A tyrosine on an exposed loop is the landmark of this site on a DNA-binding protein from Chitinophagaceae, shown here as a sequence that may be just one domain. Beside it, strands present aromatic and aliphatic side chains bordered by lysines and an arginine. The binder is a nanobody, numbered sequentially along its chain. All structures and binding effects here are computed, and none is measured.

Target: MCKFITVALAAMITSFSVSAQTKITPDEAAKHIGDSVIVCGKIFGGRYFDKGENKITLLNMGAAYPQSPLTIVIEEAGRKNFTLKPEEFYTDKEVCISGVIKEFKGKPQIIVAKEADIVVKK

Starting nanobody: QVQLQESGGGLVQAGGSLRLSCAASERISDDYSVGWFRQGPGKEREFAAAINLYLDSTYYADSVKGRFTISRDNDKNTVYLQMNSLKPDDTAVYYCAAGEISNPMTPLTEEDADYWGQGTQVTVSS

Structure prediction before any mutation:
């Protein structure tokens, strides 16, 4: 009497997207233009420029304006995905931000589209 | 009230250089951009160059890019336009303008300009 054991081979292939993001400080941003990074540091302030049609939000990371080594850019379309005023809420907070370092006229920046891209520490 | 006063205009031969100055009567807030518009004979006024006081970013019309340089001196409340390799087509009245701009990553527009100078004539002879 042979009992047939049906082994259902459930091959659960979990594909992990390996995002090899270098962890950097704001002062290192200029060396990582084009790289996908995690940047951790303090937000020293920010400004919502809301006059006219072409609005934008800028945050200063790593040092106070005008010496900030990294600008966090929140475009108006992305600002709609924030439930708080980013320039007020994040000021003086330690954060980690994931994104691609871009350059605008020689200055490093990261464009952030949603609150989940900015993780408050502490 | 901020008042803007241009100087440095004049007559120059083609290929020559001029430096325009725009002196402000008081410190201009870093919410502002300061720039230059020009109006040639029989033409509409057009953008030439601007500097944003928050980012220090500079913007140029294609017709002047590489020949004109905008800069500022905060201690003197003054913005400069260095004009090199001048052409007869650069002949115009040059107006300094300042305005609070909605996006410091974009150039000053006429619609955003709150303050205007009286203009200074630049004439480039062939």
């Amino acid at each position: 009497m042979c009992k047939f054991i049906t082994v259902a081979l459930a091959a659960m292939i979990t594909s992990f997207s390996v995002s090899a993001q270098t962890k950097i400080t704001p002062d290192e941003a200029a060396k990582h233009i084009g790289d996908s990074v995690i940047v951790c540091g303090k937000i020293f302030g920010g400004r919502y420029f809301d006059k006219g049609e072409n609005k934008i939000t800028l945050l200063n990371m790593g040092a106070a304006y005008p010496q900030s080594p990294l600008t966090i850019v929140i475009e108006e379309a992305g600002r709609k995905n924030f439930t708080l005023k980013p320039e007020e809420f994040y000021t003086d907070k330690e954060v980690c931000i994931s994104g691609v370092i871009k350059e605008f006229k020689g200055k490093p920046q990261i464009i952030v589209a949603k609150e989940a891209d900015i993780v408050v520490k502490k | 009230q901020v008042q803007l006063q241009e100087s440095g205009g004049g007559l120059v031969q083609a290929g020559g250089s001029l430096r325009l100055s725009c002196a402000a009567s008081e410190r201009i807030s870093d919410d502002y951009s300061v720039g230059w518009f020009r109006q040639g004979p029989g033409k509409e006024r057009e953008f030439a160059a601007a500097i944003n006081l928050y980012l220090d970013s500079t913007y140029y019309a294609d017709s002047v890019k590489g020949r004109f340089t905008i800069s500022r001196d905060n201690d003197k409340n003054t913005v400069y336009l260095q004009m090199n390799s001048l052409k007869p087509d650069d002949t115009a009245v040059y107006y300094c303008a300042a305005g609070e701009i909605s996006n410091p990553m974009t150039p000053l527009t006429e619609e955003d300009a709150d303050y205007w100078g009286q203009g200074t004539q630049v004439t480039v002879s062939s």

At the start, the nanobody's CDR1 meets target R47 and Y65. CDR2 stretches from target Y65 across L58 to F104 and K105, while CDR3 lies over target F49, K51 and I56. Mutations always refer to the binder, and each design is built on and compared with the current lead, initially this starting sequence.

D30→N/Y54→N brings a large predicted loss. In the lead, binder D30 hydrogen-bonds to target Y65, while binder Y54 sits among target R47, F49, L58 and Y65 and hydrogen-bonds to N60. The variant cannot be placed reliably on the target. Removing the ring is a plausible cause, though this pair does not separate the mutations.

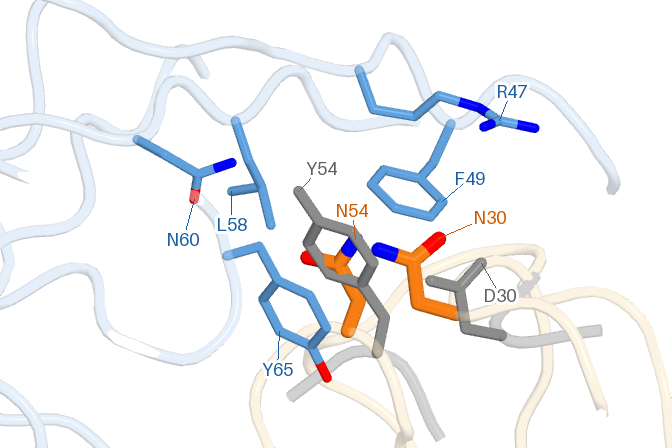
D30→N/Y54→N near target R47, F49, L58, N60 and Y65, with old side chains in gray, new ones in orange and target residues in blue. In every panel, a dashed line is a polar contact in that particular model; the description keeps to bonds found in a majority of the models.

D30→A is predicted to be tolerated, with no clear change in rank. Alanine in this CDR1 position still touches target Y65 but cannot keep the side-chain hydrogen bond. Backbone bonds from binder Y54 to target Y65 and binder L55 to target K107 also disappear, suggesting that these bonds are dispensable. The lead is unchanged.

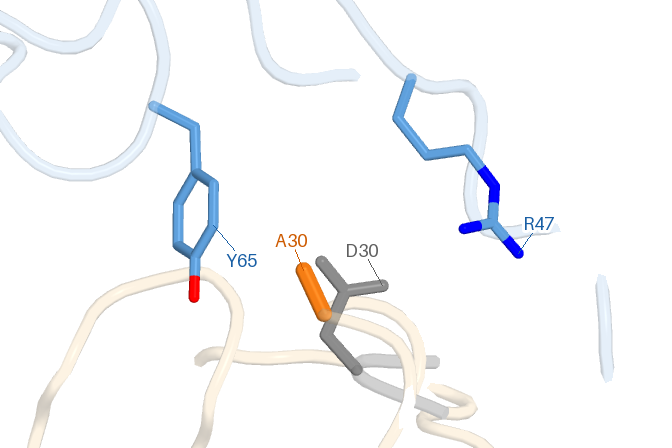
D30→A beside target R47 and Y65.

T58→E/N103→D is expected to hurt. In CDR2, glutamate keeps the backbone hydrogen bond to target K105. In CDR3, aspartate turns a packing contact with target N54 into a hydrogen bond. Binder Y54 loses its hold on target Y65, although binder R72 picks up a bond there. Neither new acid forms a salt bridge, so the added charge may go unrewarded, and the pair is dropped.

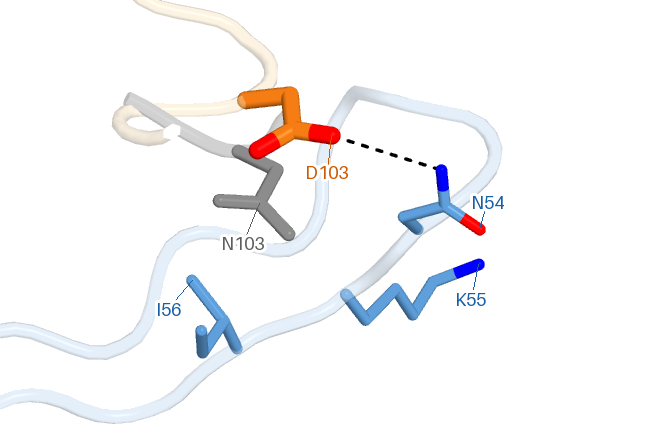
N103→D with target N54, K55 and I56.

For Y54→M, the predicted effect is strongly negative, and the model finds no dependable binding arrangement. Methionine is hydrophobic but has neither the flat ring that lies against target F49 and L58 nor a hydroxyl for N60. As a lone mutation, it shows how much the predicted interface relies on this CDR2 tyrosine.

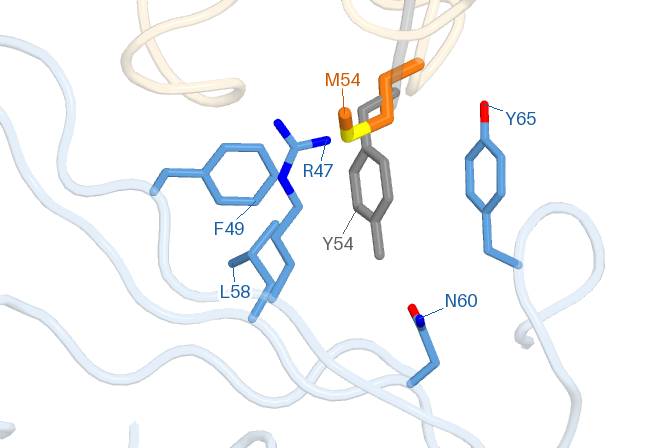
Y54→M among target R47, F49, L58, N60 and Y65.

Y54→E/D112→E ranks far lower, and the structure of the complex becomes uncertain. Binder D112, in CDR3, only grazes target K51 in the lead, so losing the tyrosine is the likelier cause. Glutamate might pair with target R47, but it would also put a charge against the nonpolar F49 and L58.

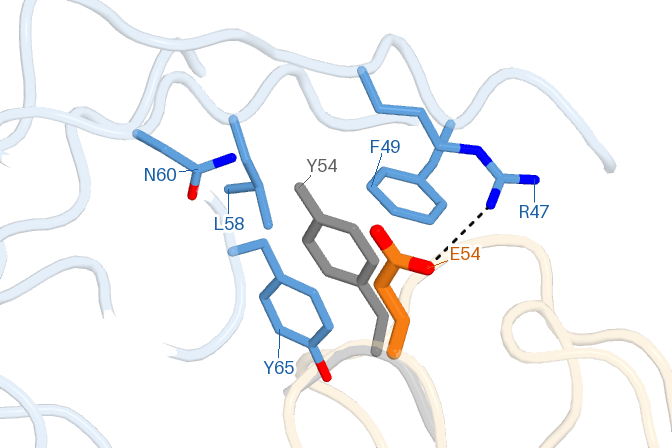
Y54→E with target R47, F49, L58, N60 and Y65.

Y54→W is predicted to be damaging. Tryptophan stays against target F49 but gives up R47, L58, Y65 and the hydrogen bond to N60. New contacts elsewhere, including a salt bridge from binder E100 to target R47, do not compensate. The larger ring probably fits this space poorly, and tyrosine stays.

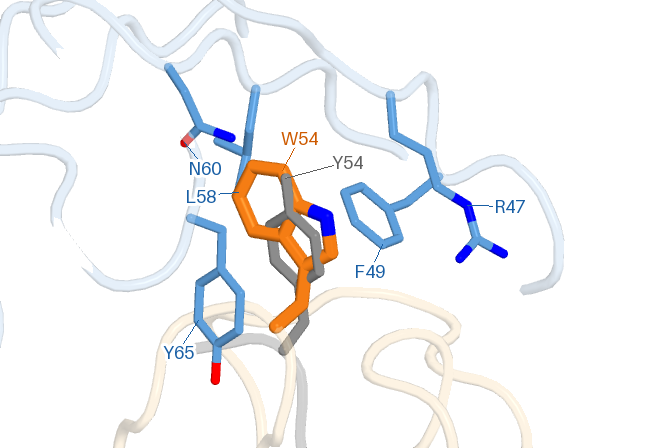
Y54→W surrounded by target R47, F49, L58, N60 and Y65.

D30→F/S57→V gives a predicted gain and becomes the current lead. Phenylalanine rests against target Y65 without the former hydrogen bond. Valine, in CDR2, keeps serine's contact with target K105 and adds K107, plausibly because the lysines' carbon chains suit a nonpolar neighbor. Binder L55 now reaches target F104, binder P104 reaches target L58, and binder E100 pairs with target R47. The backbone bonds lost with D30→A are absent here too. Neither mutation can be credited alone.

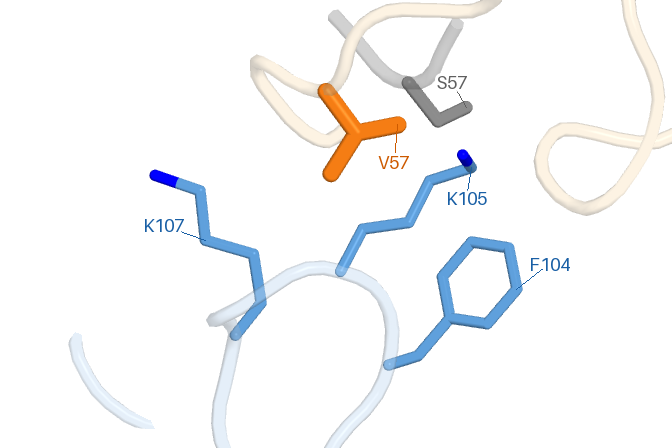
S57→V next to target F104, K105 and K107.

I101→N/P104→Q is expected to hurt severely, leaving no trustworthy model of the complex. Both original CDR3 residues lie against target F49, and the proline also covers target I56 and L58. Polar amides are a poor match for that surface, and removing proline may loosen the loop as well. The lead keeps both residues.

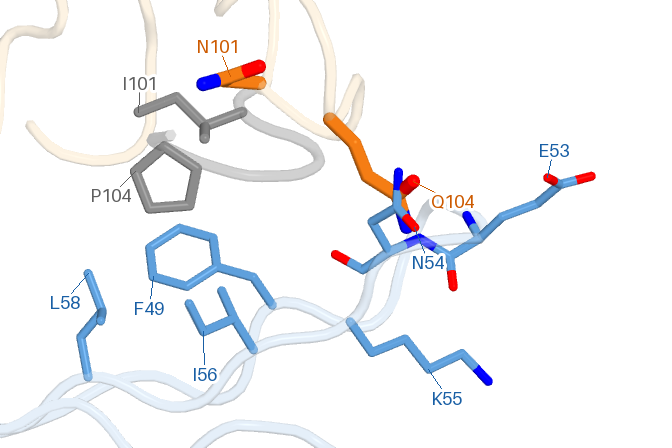
I101→N/P104→Q laid onto the earlier design's pose, near target F49, I56 and L58.

A large predicted loss follows D31→M/Y59→I. In CDR1, methionine touches target R47 and F49 but forfeits aspartate's salt bridge to R47. In CDR2, isoleucine only brushes target K105, whereas tyrosine lies against both F104 and K105. Hydrogen bonds from binder Y54 to target N60 and binder T58 to target K105 also vanish. With both ends of the site weakened, either mutation could be responsible.

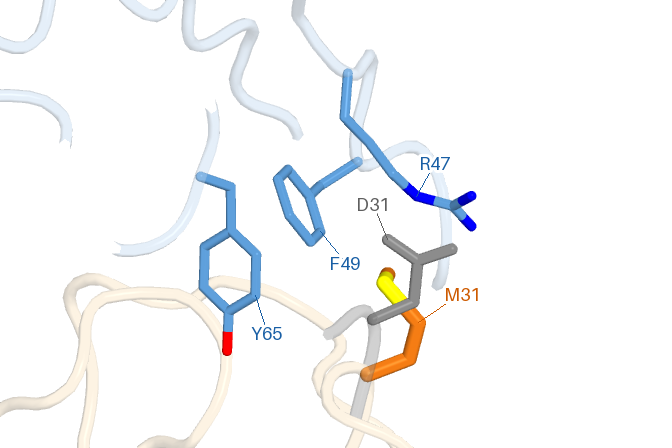
D31→M beside target R47, F49 and Y65.

D56→Q is predicted to be advantageous and is carried forward. This CDR2 position trades a salt bridge with target K107 for contact with target P66. In CDR3, binder M105 gains target V73 while binder P104 loses target I56. An exposed salt bridge can be worth little once the cost of shedding water is paid, so a neutral side chain reaching the Y65 loop may be the better fit.

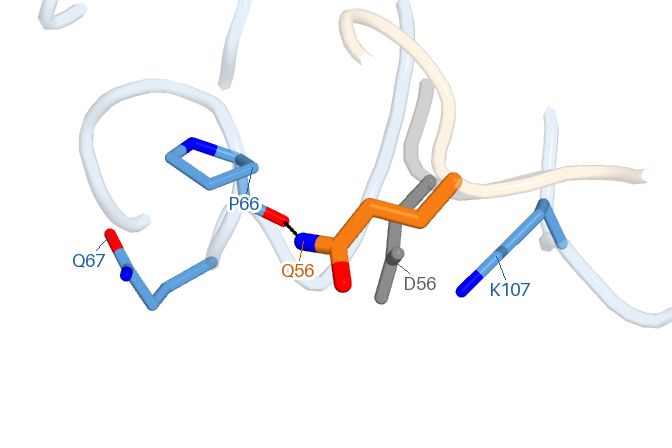
D56→Q with target P66, Q67 and K107.

V57→I/D112→I ranks lower and is set aside. Isoleucine at 57 adds target F104 to its lysine contacts, but binder L55 loses F104 and binder T58 loses its backbone bond to target K105, which may reflect crowding. Isoleucine at 112 gives up the salt bridge that aspartate makes with target K51 in the current lead. Binder E100 takes over that pairing, evidently without offsetting the losses.

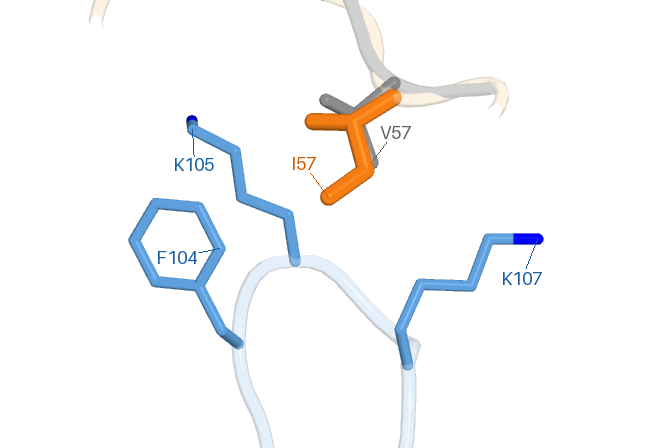
V57→I against target F104, K105 and K107.

The predicted effect of F30→L/L55→E is sharply negative. Phenylalanine at 30 covers target Y65 and P66 in the lead, whereas leucine hardly reaches Y65. Glutamate at 55 makes backbone hydrogen bonds with target Y65 and K107 but loses leucine's contact with target F104. Binder Y54 also loses its bond to target N60. Extra backbone bonds seem a poor exchange for nonpolar cover, and the lead stands.

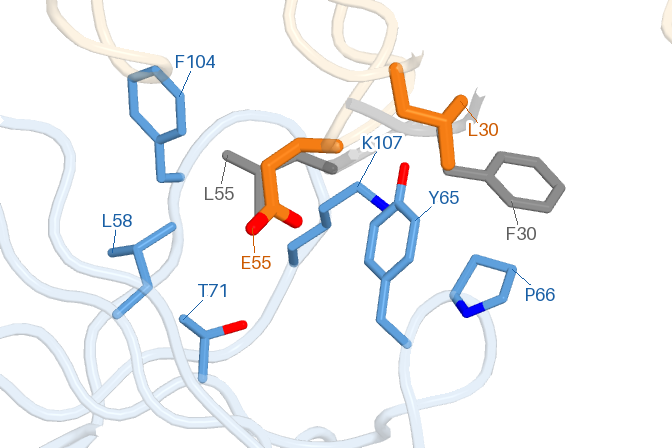
F30→L/L55→E near target L58, Y65, P66, F104 and K107.

Y54→F is expected to hurt. The ring still lies against target F49 and L58 and touches R47, but the hydrogen bond to N60 and the contact with Y65 are gone. Because only the hydroxyl is removed, the result suggests that this group contributes beyond the ring itself. Tyrosine is retained.

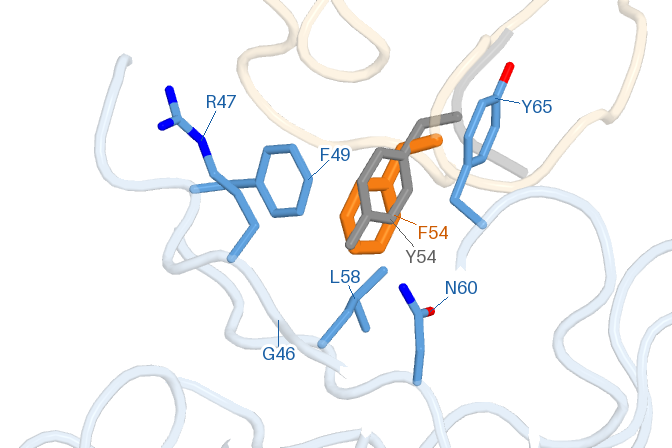
Y54→F among target R47, F49, L58, N60 and Y65.

L53→F leaves the predicted ranking essentially level. Leucine at this CDR2 position only skims target P66, and phenylalanine makes no lasting contact with the target. The side chain appears to contribute little, and the mutation is not adopted on its own.

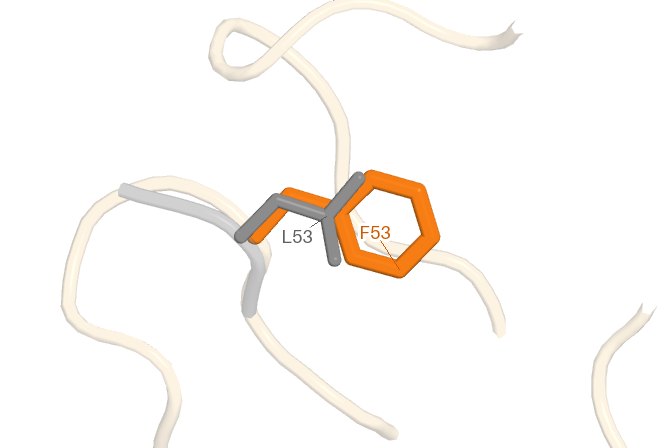
L53→F, with no target residue close enough to be drawn.

L53→F/I101→V ranks higher and takes over as the current lead. This time binder F53 makes a backbone hydrogen bond with target Y65. Valine at 101 touches target F49 more lightly than isoleucine does, while binder M105 gains target Q109 and binder D112 adds a backbone bond to target K51. Since L53→F alone is neutral, the gain seems to need valine, either by itself or with F53. The smaller side chain may let CDR3 settle differently.

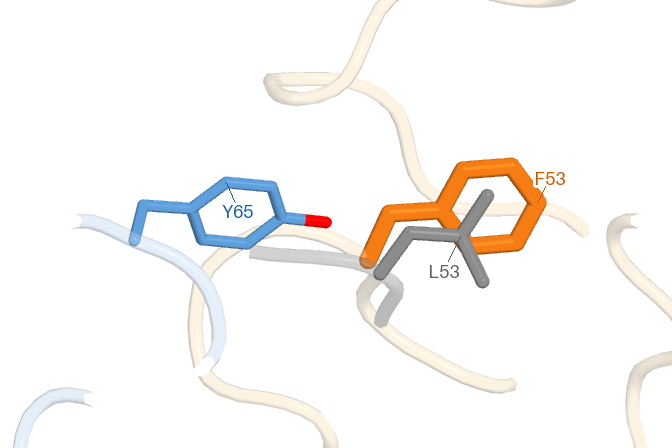
L53→F beside target Y65.

Y59→E/N103→Y is predicted to be highly damaging, with no reliable placement of the nanobody. Glutamate removes the ring that rests on target F104 and K105. Tyrosine replaces a compact asparagine that, in the lead, hydrogen-bonds to the backbone of target N54 and touches target I56. Lost packing at 59 or excess bulk at 103 could explain the result, and neither is kept.

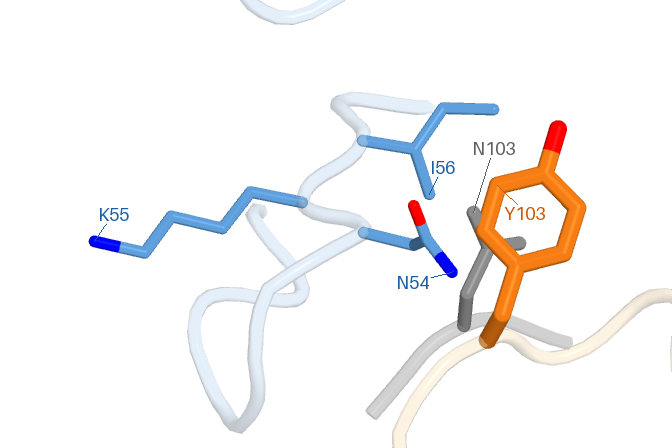
N103→Y with target N54, K55 and I56.

E100→K/E111→K is predicted to be tolerated, with about the same rank. Lysine at 100 keeps the backbone hydrogen bond to target K51, which needs no particular side chain, though it brings a positive charge close to target R47. Position 111, also in CDR3, has no persistent target contact before or after. The contacts do not explain why the like charges cost so little. The lead stays as it is.

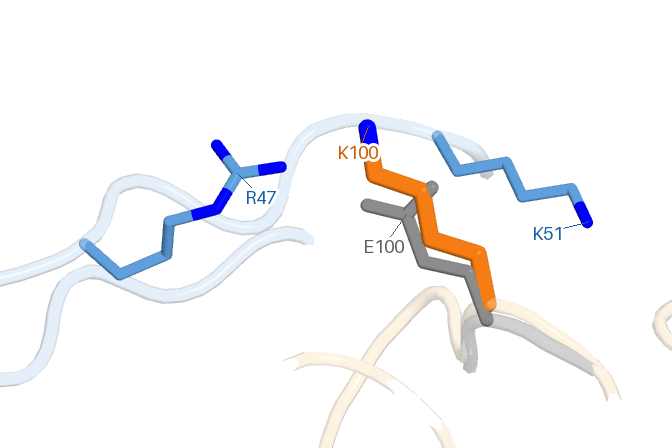
E100→K near target R47 and K51.

The best design overall carries D30→F/L53→F/D56→Q/S57→V/I101→V. It ranks far higher than the start in predicted binding, and its interface is modelled with confidence.

Final nanobody: QVQLQESGGGLVQAGGSLRLSCAASERISFDYSVGWFRQGPGKEREFAAAINFYLQVTYYADSVKGRFTISRDNDKNTVYLQMNSLKPDDTAVYYCAAGEVSNPMTPLTEEDADYWGQGTQVTVSS

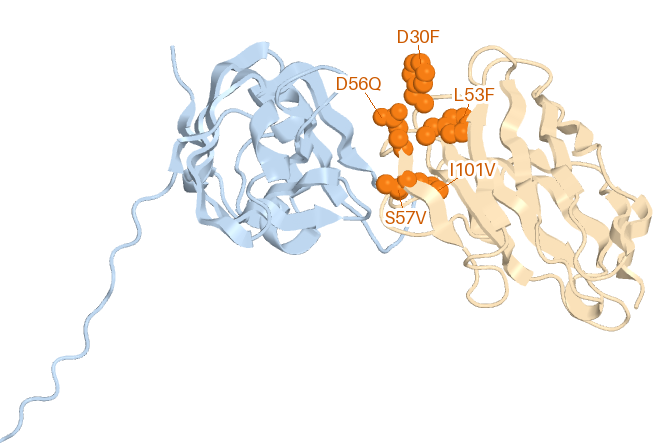
The final complex, with the target in pale blue, the binder in pale orange and side chains that differ from the start as orange spheres.

The predictions favor, above all, a tyrosine at binder position 54, with its ring against target R47, F49 and L58 and its hydroxyl available to N60. Methionine, tryptophan and phenylalanine each fall short. They also favor neutral glutamine over aspartate at binder 56, reaching target P66.

Evidence from paired mutations points to nonpolar cover around that center. On the binder, this means phenylalanine at 30 for target Y65, leucine at 55 and tyrosine at 59 for target F104, valine at 57 for target K105 and K107, and a small aliphatic residue at 101 with proline at 104 for target F49. At the rim, the best design keeps binder D31 and D112 paired with target R47 and K51, and a compact N103 bonded to the backbone of target N54.

The predictions argue against polar replacements over the target's nonpolar patches and against adding acids simply because the site is rich in lysine. Binder positions 53, 100 and 111, which contribute backbone contacts or none, appear to leave more freedom.